# Editing a minibinder against an Amylibacter phosphoesterase

The target is a calcineurin-like phosphoesterase domain-containing protein from Amylibacter, possibly one domain of it: MSQHEFNFSGEKLVANHSGSLWWPNEKLLCVSNIHLAKSAQHSKAYKNMLPPFHTQESLARLGDDIKRLNPEIVVCLGNSFDELKSLDSLHSVDHKRLSALTAGRRWVWIDGDSNAGPVDLGGSHKNVFHHKDICFRNQATQTGVREISGYYNPSKIVNANGKTTNHRCFMVDDNRIIMPAFSQGDEPSHANNTTLDLLMHDSAIAITLGQKIKSVLLK

The starting design is a helical minibinder of 87 residues: MSELDKFLSLIRKIIKRLVGSADGELFSNAGLIVAIEWWIKNVDEETRKKLEKLLEEAKKVKTKEEALEVLDEALEVVKEFLEKNYQ

Folding the sequences together gives this model.
């Protein structure tokens, strides 16, 4: 399954296998933690001979969603760039691709807690974005309602056929959605489980991004 | 399949996915260029000279088929380097 429809606060939303969130009625695509210009990571096999494709992979996956869905609005919830000078250090071929993806669309960059992000990349930079009473922000608030956020990169351990696997997930309850990281290879959950337990209601679900998208009870 | 062959096959799969546009509106050789530039920084002088020639070819490719031809040449150069320097 490449997508999963669900209801949130009176709206029909679609969780994509990529980790993006689609709001069809508003033609809005939301992503979290895309980490463009992430520092190269070393492969232990063959000492540094695995090229650092992280940015190209993220842009290709984002491009696939954009081509398929043709959003009018794209919201990036934060941690889109890992360093203050990330756009300046972005390879020219990646800058060209990102510019092509942003052309003709409204882009909203939500600032993260650790950097302001690049100011010369088109679109708007906001701390919070409101659209039809849904609030988009970097990190969940204790009292948030109708709230979509990222930051934590949540995951859920799934036991199927005697095998235990850990998958990125959306966490969803009546008040909020916490999105998975869009970039692959990130460590799951940057906060302790107690923080996420306090934010999510007992009725919360996890929409897990394994080979097939599945909805399970979070708790 | 050898561990080296699995490694090179992984890289080929990634770049094939990243290189434009049989599936899309825009061709992109970004993954190929980034990969060759990375290898140039991490190999010996003899290998680097071979890869520099392939980088110039990579900049000129206009189709997925052309990009994959240059990629296969570059992967063979990297394979030879790795066989000499690793087991």
């Amino acid at each position: 399954m490449s997508q999963h429809e669900f209801n949130f606060s009176g709206e029909k939303l679609v969780a994509n296998h990529s980790g993006s969130l689609w709001w069809p009625n508003e033609k809005l695509l939301c992503v979290s933690n895309i980490h463009l210009a992430k520092s190269a990571q070393h492969s232990k096999a063959y000492k540094n001979m695995l090229p650092p494709f992280h940015t190209q992979e993220s842009l290709a996956r984002l491009g696939d969603d954009i081509k398929r869905l043709n959003p009018e609005i794209v919201v990036c919830l934060g941690n889109s760039f890992d360093e203050l000078k990330s756009l300046d250090s972005l390879h020219s071929v990646d800058h060209k691709r990102l510019s092509a993806l942003t052309a003709g669309r409204r882009w909203v960059w939500i600032d993260g807690d650790s950097n302001a992000g690049p100011v010369d990349l088109g679109g708007s930079h906001k701390n919070v974005f409101h659209h039809k009473d849904i609030c988009f922000r970097n990190q969940a608030t204790q009292t948030g309602v109708r709230e979509i956020s990222g930051y934590y990169n949540p995951s859920k351990i799934v036991n199927a056929n005697g095998k235990t696997t850990n998958h990125r997930c959306f966490m969803v309850d009546d008040n909020r959605i916490i999105m998975p990281a869009f970039s692959q290879g990130d460590e799951p959950s940057h906060a302790n489980n107690t923080t996420l337990d306090l934010l999510m209601h007992d009725s919360a679900i996890a929409i897990t991004l394994g080979q097939k998208i599945k909805s399970v009870l979070l708790k | 399949m050898s561990e080296l062959d699995k490694f090179l096959s992984l890289i080929r799969k990634i770049i094939k996915r990243l290189v434009g546009s049989a599936d899309g509106e825009l061709f992109s050789n970004a993954g190929l260029i980034v990969a060759i530039e990375w290898w140039i920084k991490n190999v010996d002088e003899e290998t680097r000279k071979k890869l520099e020639k392939l980088l110039e070819e990579a900049k000129k490719v206009k189709t997925k088929e052309e990009a994959l031809e240059v990629l296969d040449e570059a992967l063979e150069v990297v394979k030879e380097f790795l066989e000499k320097n690793y087991q």

The site centres on a target loop carrying Tyr46, Met49, Leu50 and Pro51, and the following helix with Phe53, Gln56 and Glu57. The target's His91 and Val93 lie nearby, while Asp64, Lys67 and Arg68 sit farther along that helix. All structures and changes in binding described here come from computation, with none measured.

Each step edits the template, meaning the best design so far, and is compared with it. Edited residues always belong to the binder, and the residues they touch to the target.

## Around the target's Pro51 and Phe53

What happens when Ala35 to Val is combined with Val43 to Tyr? Ala35, in the binder's second helix, rests against the target's Pro51 and Phe53, while Val43, in a loop, touches Met49. The pair is expected to hurt badly, and the template stays. The binder can no longer be placed reliably on the target. Both edits add bulk, so crowding is plausible, though either could be responsible.

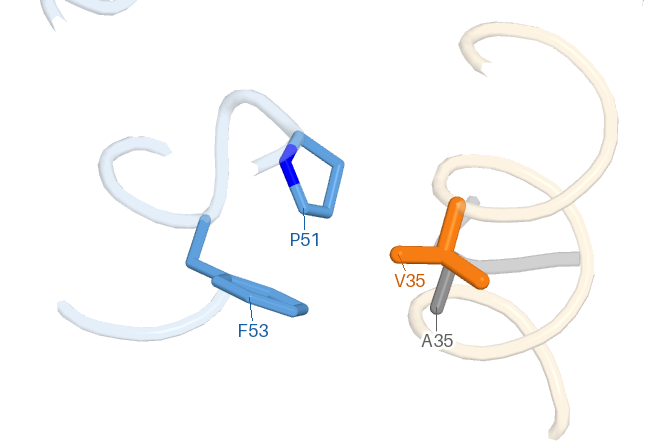
Ala35 to Val beside Pro51 and Phe53, with the old side chain gray, the new one orange and the target's residues blue. Here and below, any dashes link polar atoms that lie close in one sampled model; the discussion ignores those that don't recur across predictions.

How does the design fare with Leu18 to Asp and Tyr86 to Glu? Leu18, in the first helix, lies against the target's Phe53, Gln56 and Glu57, and Tyr86, near the binder's end, meets Tyr46 and Lys47. The result is far inferior by the score and is dropped. No convincing complex emerges. Both edits trade packing surface for negative charge, and Asp18 might also repel the target's Glu57.

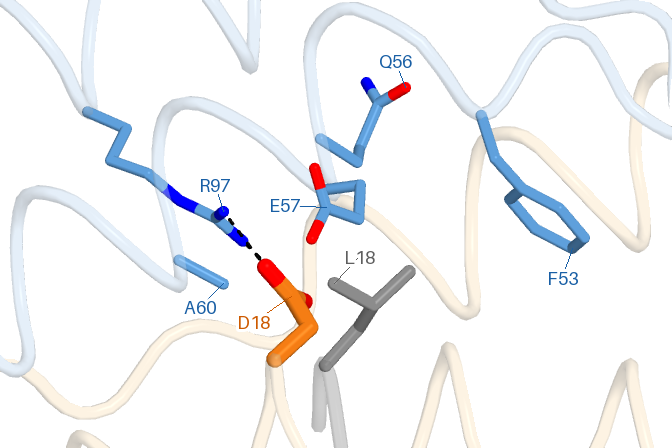
Leu18 to Asp, with the target's Phe53, Gln56, Glu57, Ala60 and Arg97.

What follows from Ile11 to Met together with Val34 to Phe? Ile11, in the first helix, covers the target's Leu50 and Pro51, and Val34, in the second, contacts Gln56 and His91. These edits are expected to hurt, so neither is kept. The binder's position becomes uncertain. A phenyl ring may not fit where valine sits, or flexible methionine may pack less snugly than isoleucine.

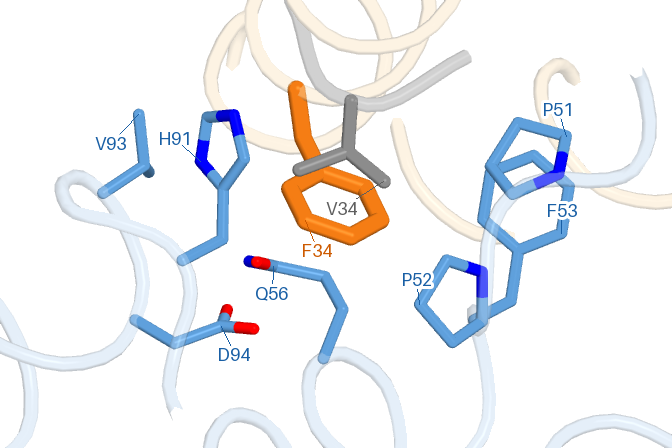
Val34 to Phe among target residues including Phe53, Gln56, His91 and Val93.

## The target's Glu57 and His91

What does Arg17 to Lys do alone? Arg17, in the first helix, forms a salt bridge with the target's Glu57. The score is essentially unchanged, and the template keeps its arginine. Lysine retains the positive charge but makes no lasting contact with the target. The bridge therefore seems to contribute little, as is common for ion pairs that compete with water.

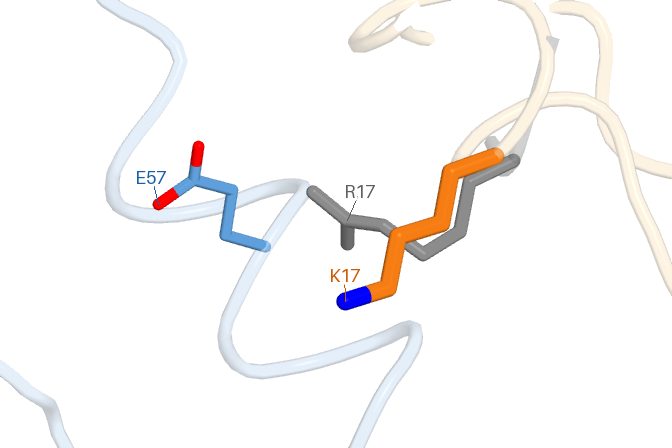
Arg17 to Lys near the target's Glu57.

And Leu10 to Lys paired with Glu37 to Asp? Leu10, in the first helix, has no regular target contact, whereas Glu37, in the second, hydrogen-bonds to the target's His91. This design is superior by the score, and both edits enter the template. Lys10 also stays clear of the target, while Asp37 keeps the hydrogen bond and now nestles against His91. The shorter acid may hold the histidine closer, but lysine could equally improve the binder's own surface.

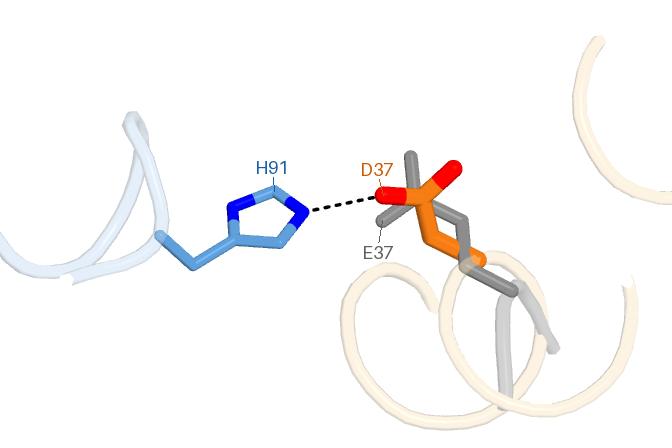
Glu37 to Asp beside the target's His91.

How about Asp23 to Met with Val34 to Lys? Asp23, in the loop after the first helix, only grazes the target's Asp64 and Lys67, and Val34 sits against Gln56 and His91. The combination is expected to hurt severely and is set aside. It yields no dependable bound arrangement. Burying a lysine's charge could be costly, and both replacements tried at position 34 are larger than valine, though each comes with a second edit.

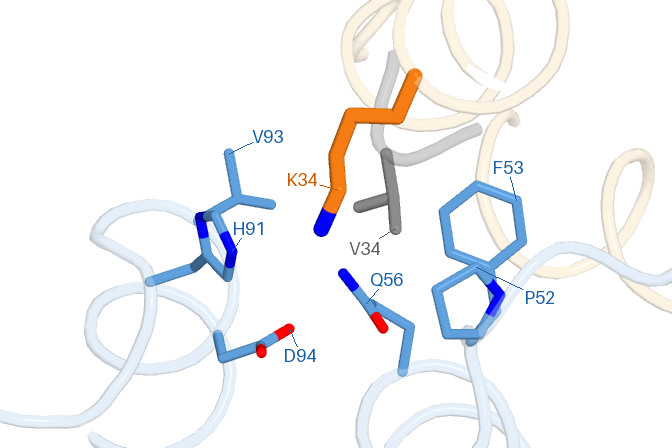
Val34 to Lys among target residues including Phe53, Gln56, His91 and Asp94.

## The nonpolar face from Tyr46 to Val93

What comes of Phe7 to Arg and Gly31 to Ala? In the first helix, Phe7 lies across the target's Ser43, Tyr46, Met49 and Leu50. Gly31, in the second, scarcely reaches Phe53 and Gln56. By the score the variant is inferior, and the template stands.

Ala31 now presses against Phe53 and Gln56, but Arg7 merely brushes Lys47. The binder's Ile11 also loses the target's Phe53, its Val43 loses Met49, and its Trp38 loses a hydrogen bond to the backbone of Asn48. Removing the ring from a greasy patch probably loosens the interface, although the added methyl could also shift it.

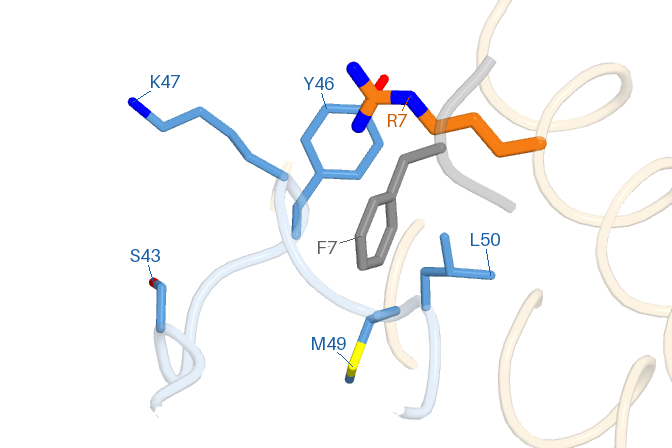
Phe7 to Arg, with the target's Ser43, Tyr46, Lys47, Met49 and Leu50.

What is the effect of Leu18 to Ala by itself? The leucine spans the target's Phe53, Gln56 and Glu57. Shortening it is expected to hurt greatly, so leucine stays. The model no longer settles on a trustworthy placement. Since alanine brings no charge and nothing else is edited, the likely cause is lost nonpolar bulk against the target helix. That loss could also account for the earlier result with aspartate.

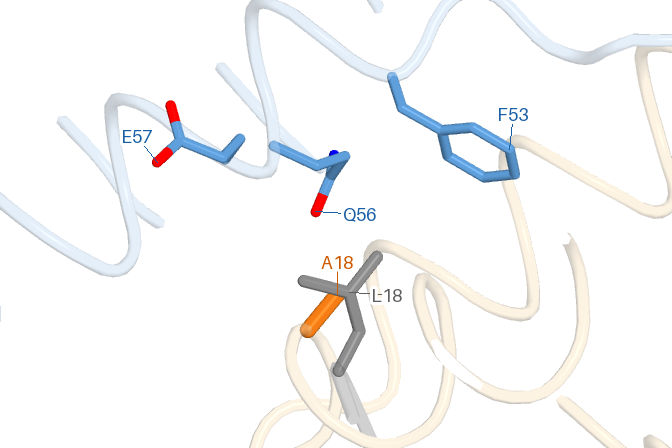
Leu18 to Ala facing the target's Phe53, Gln56 and Glu57.

Where do Arg17 to Lys and Ala35 to Phe lead? Arg17 pairs with the target's Glu57, and Ala35 is tucked against Pro51 and Phe53. The design comes out far inferior by the score and is discarded. Its docking is unreliable. Because the lysine edit alone was about neutral on the earlier template, suspicion falls on Phe35. Together with the valine result, this suggests room for only a very small side chain.

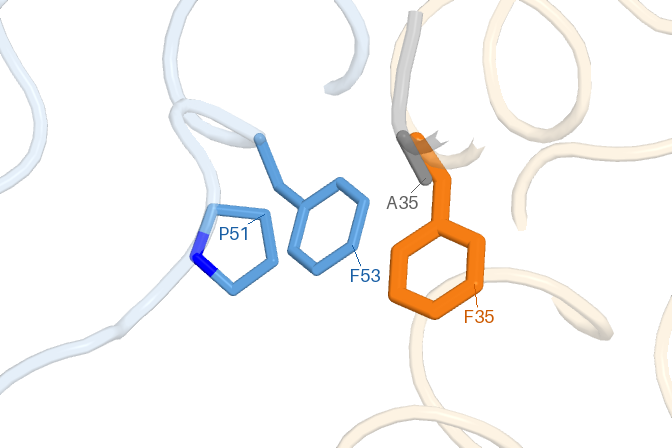
Ala35 to Phe beside the target's Pro51 and Phe53.

What about Asp23 to Glu alongside Leu82 to Phe? Asp23 skims the target's Asp64 and Lys67, while Leu82, in the fourth helix, leans on Tyr46 and Met49. The two are expected to hurt, leaving the template as it is. Glu23 has no consistent target contact, Phe82 keeps leucine's partners, and the binder's Ile11 loses the target's Pro51. The larger ring may nudge the binder without gaining anything, but its effect is not isolated.

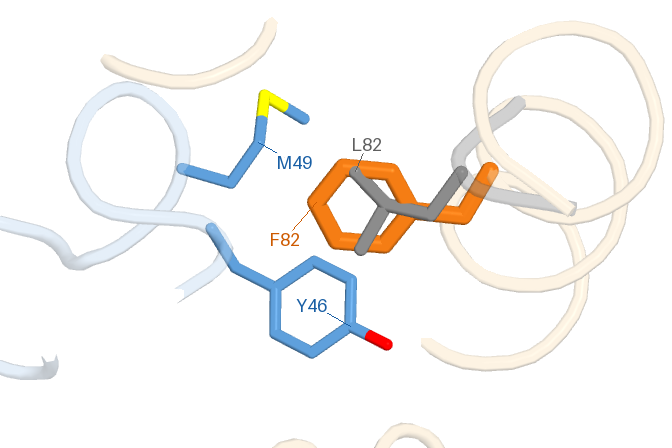
Leu82 to Phe with the target's Tyr46 and Met49.

How does Ala30 to Leu turn out? Ala30, in the second helix, touches the target's Val93. This single edit is markedly inferior by the score and is not retained. Leu30 still touches Val93, and the binder's Leu82 loses the target's Met49. The contacts hardly explain so large a drop, though extra bulk may tilt the binder.

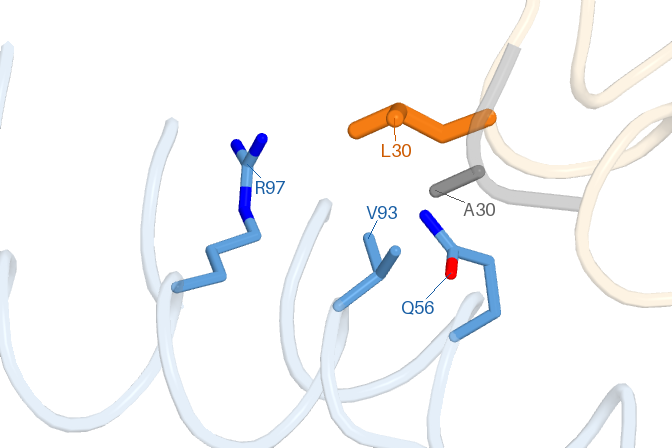
Ala30 to Leu near the target's Gln56, Val93 and Arg97.

## The binder's first helix and the loop after it

What does Gly24 to Leu bring? Gly24, in the loop, makes only glancing contact with the target's Lys67. The edit is expected to help, and it joins the template. Leu24 lies against the target's Asp64. Even charged residues offer some carbon surface, so leucine probably extends the packing where glycine had no side chain. It may also steady the loop.

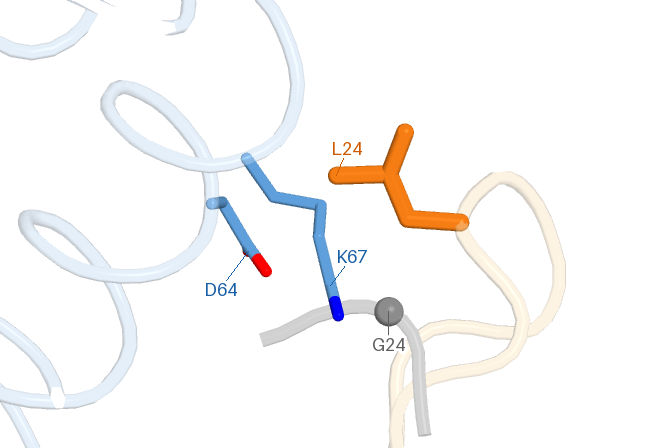
Gly24 to Leu beside the target's Asp64 and Lys67.

What results from Ile15 to Val with Asp23 to Glu? Ile15, in the first helix, contacts the target's Phe53, and Asp23 now has no stable target partner. The pair proves superior by the score, and both are carried forward. Val15 still meets Phe53, Glu23 remains unengaged, and the binder's Leu24 gains contact with the target's Arg68. A trimmed side chain might let the helix settle, or glutamate might reshape the loop. Glu23 appeared earlier in an inferior pair, which shows how little a double edit reveals about either member.

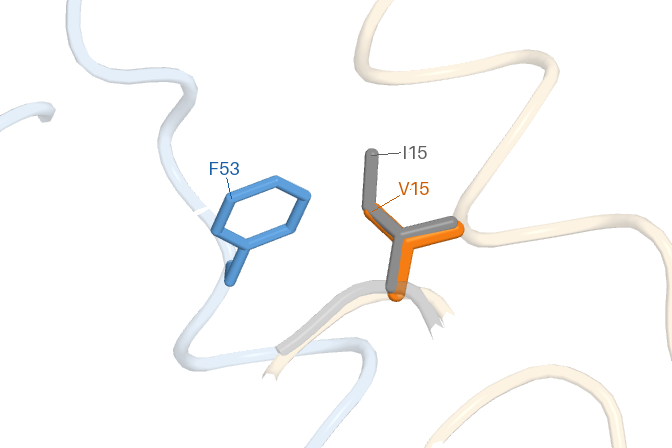
Ile15 to Val against the target's Phe53.

How do Leu4 to Arg and Leu18 to Ile compare with the template? Leu4, early in the first helix, rests on the target's Tyr46 and shares a backbone hydrogen bond with it. Leu18 covers Phe53, Gln56 and Glu57. The edits are expected to hurt and are left out.

Arg4 preserves the hydrogen bond but loses the packing. Ile18 keeps leucine's partners, yet the binder's Leu24 loses a backbone hydrogen bond with the target's Lys67. Uncovering Tyr46 may be the cost, or isoleucine's different branching may disturb the nearby loop.

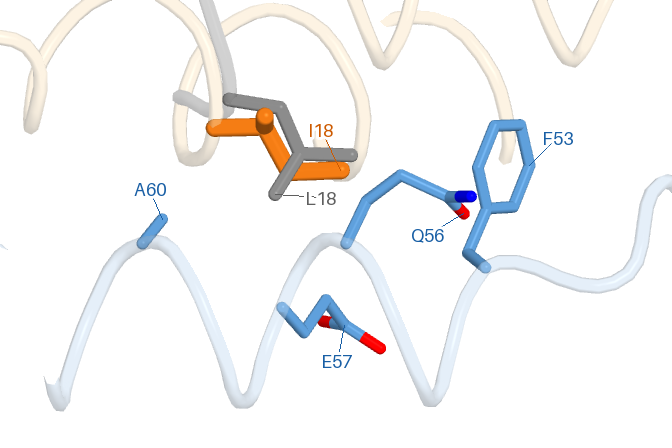
Leu18 to Ile with the target's Phe53, Gln56, Glu57 and Ala60.

What happens with Phe7 to His and Val15 to Phe? Phe7 sits on the target's Tyr46, Met49 and Leu50, and Val15 on Phe53. The score marks this design as far inferior, and the template is unchanged. No credible binding mode is found. Histidine, like arginine before it, is more polar than this patch seems to prefer, and Phe15 may crowd the target's Phe53. Either could explain the result.

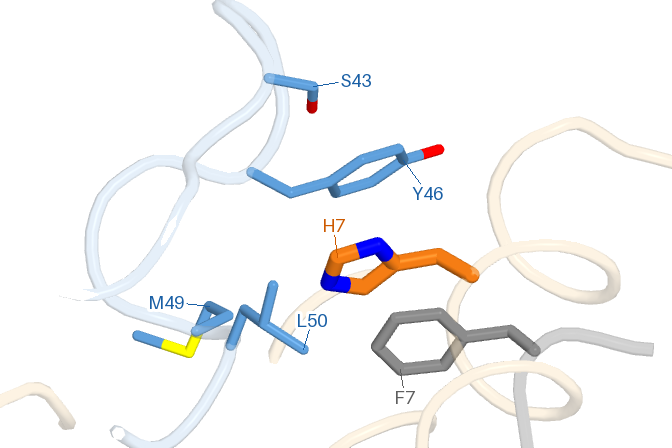
Phe7 to His, with the target's Ser43, Tyr46, Met49 and Leu50.

## What the target wants from a binder

The best design overall carries Leu10 to Lys, Ile15 to Val, Asp23 to Glu, Gly24 to Leu and Glu37 to Asp. It is far superior to the start by the score, with a confidently predicted interface.

Its sequence is: MSELDKFLSKIRKIVKRLVGSAELELFSNAGLIVAIDWWIKNVDEETRKKLEKLLEEAKKVKTKEEALEVLDEALEVVKEFLEKNYQ

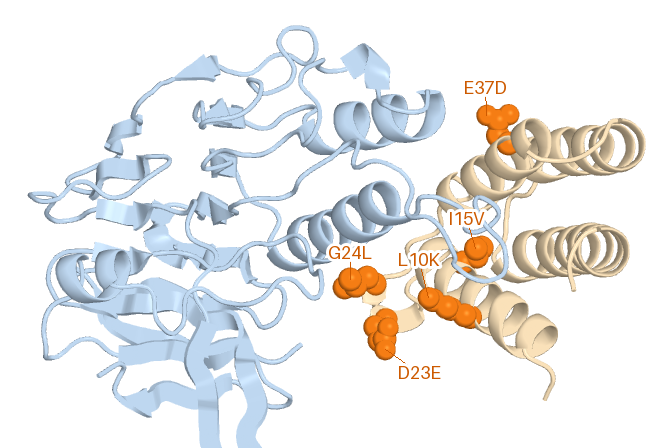
The final complex, with the target pale blue, the binder pale orange and side chains that differ from the start as orange spheres.

The predictions favor a nonpolar face over the target's Tyr46, Met49, Leu50, Pro51 and Phe53, supplied by the binder's Leu4, Phe7, Ile11, Val15, Leu18 and Leu82. The evidence is clearest for leucine at position 18. The binder's Trp38 and Trp39, never edited, add packing and hydrogen bonds to the target loop's backbone.

Along the binder's second helix, the predictions favor small side chains: alanine at 30 and 35, and valine at 34. At the edges, they favor leucine at 24, reaching the target's Asp64 and Arg68, and are compatible with a short acid at 37 bonding to His91. The salt bridge from the binder's Arg17 appears optional.

The edits to avoid, by these predictions, are shrinking the binder's Leu18, enlarging its Ala30 and, on the less certain evidence of paired edits, adding bulk at 34 or 35 or putting polar side chains into the nonpolar face.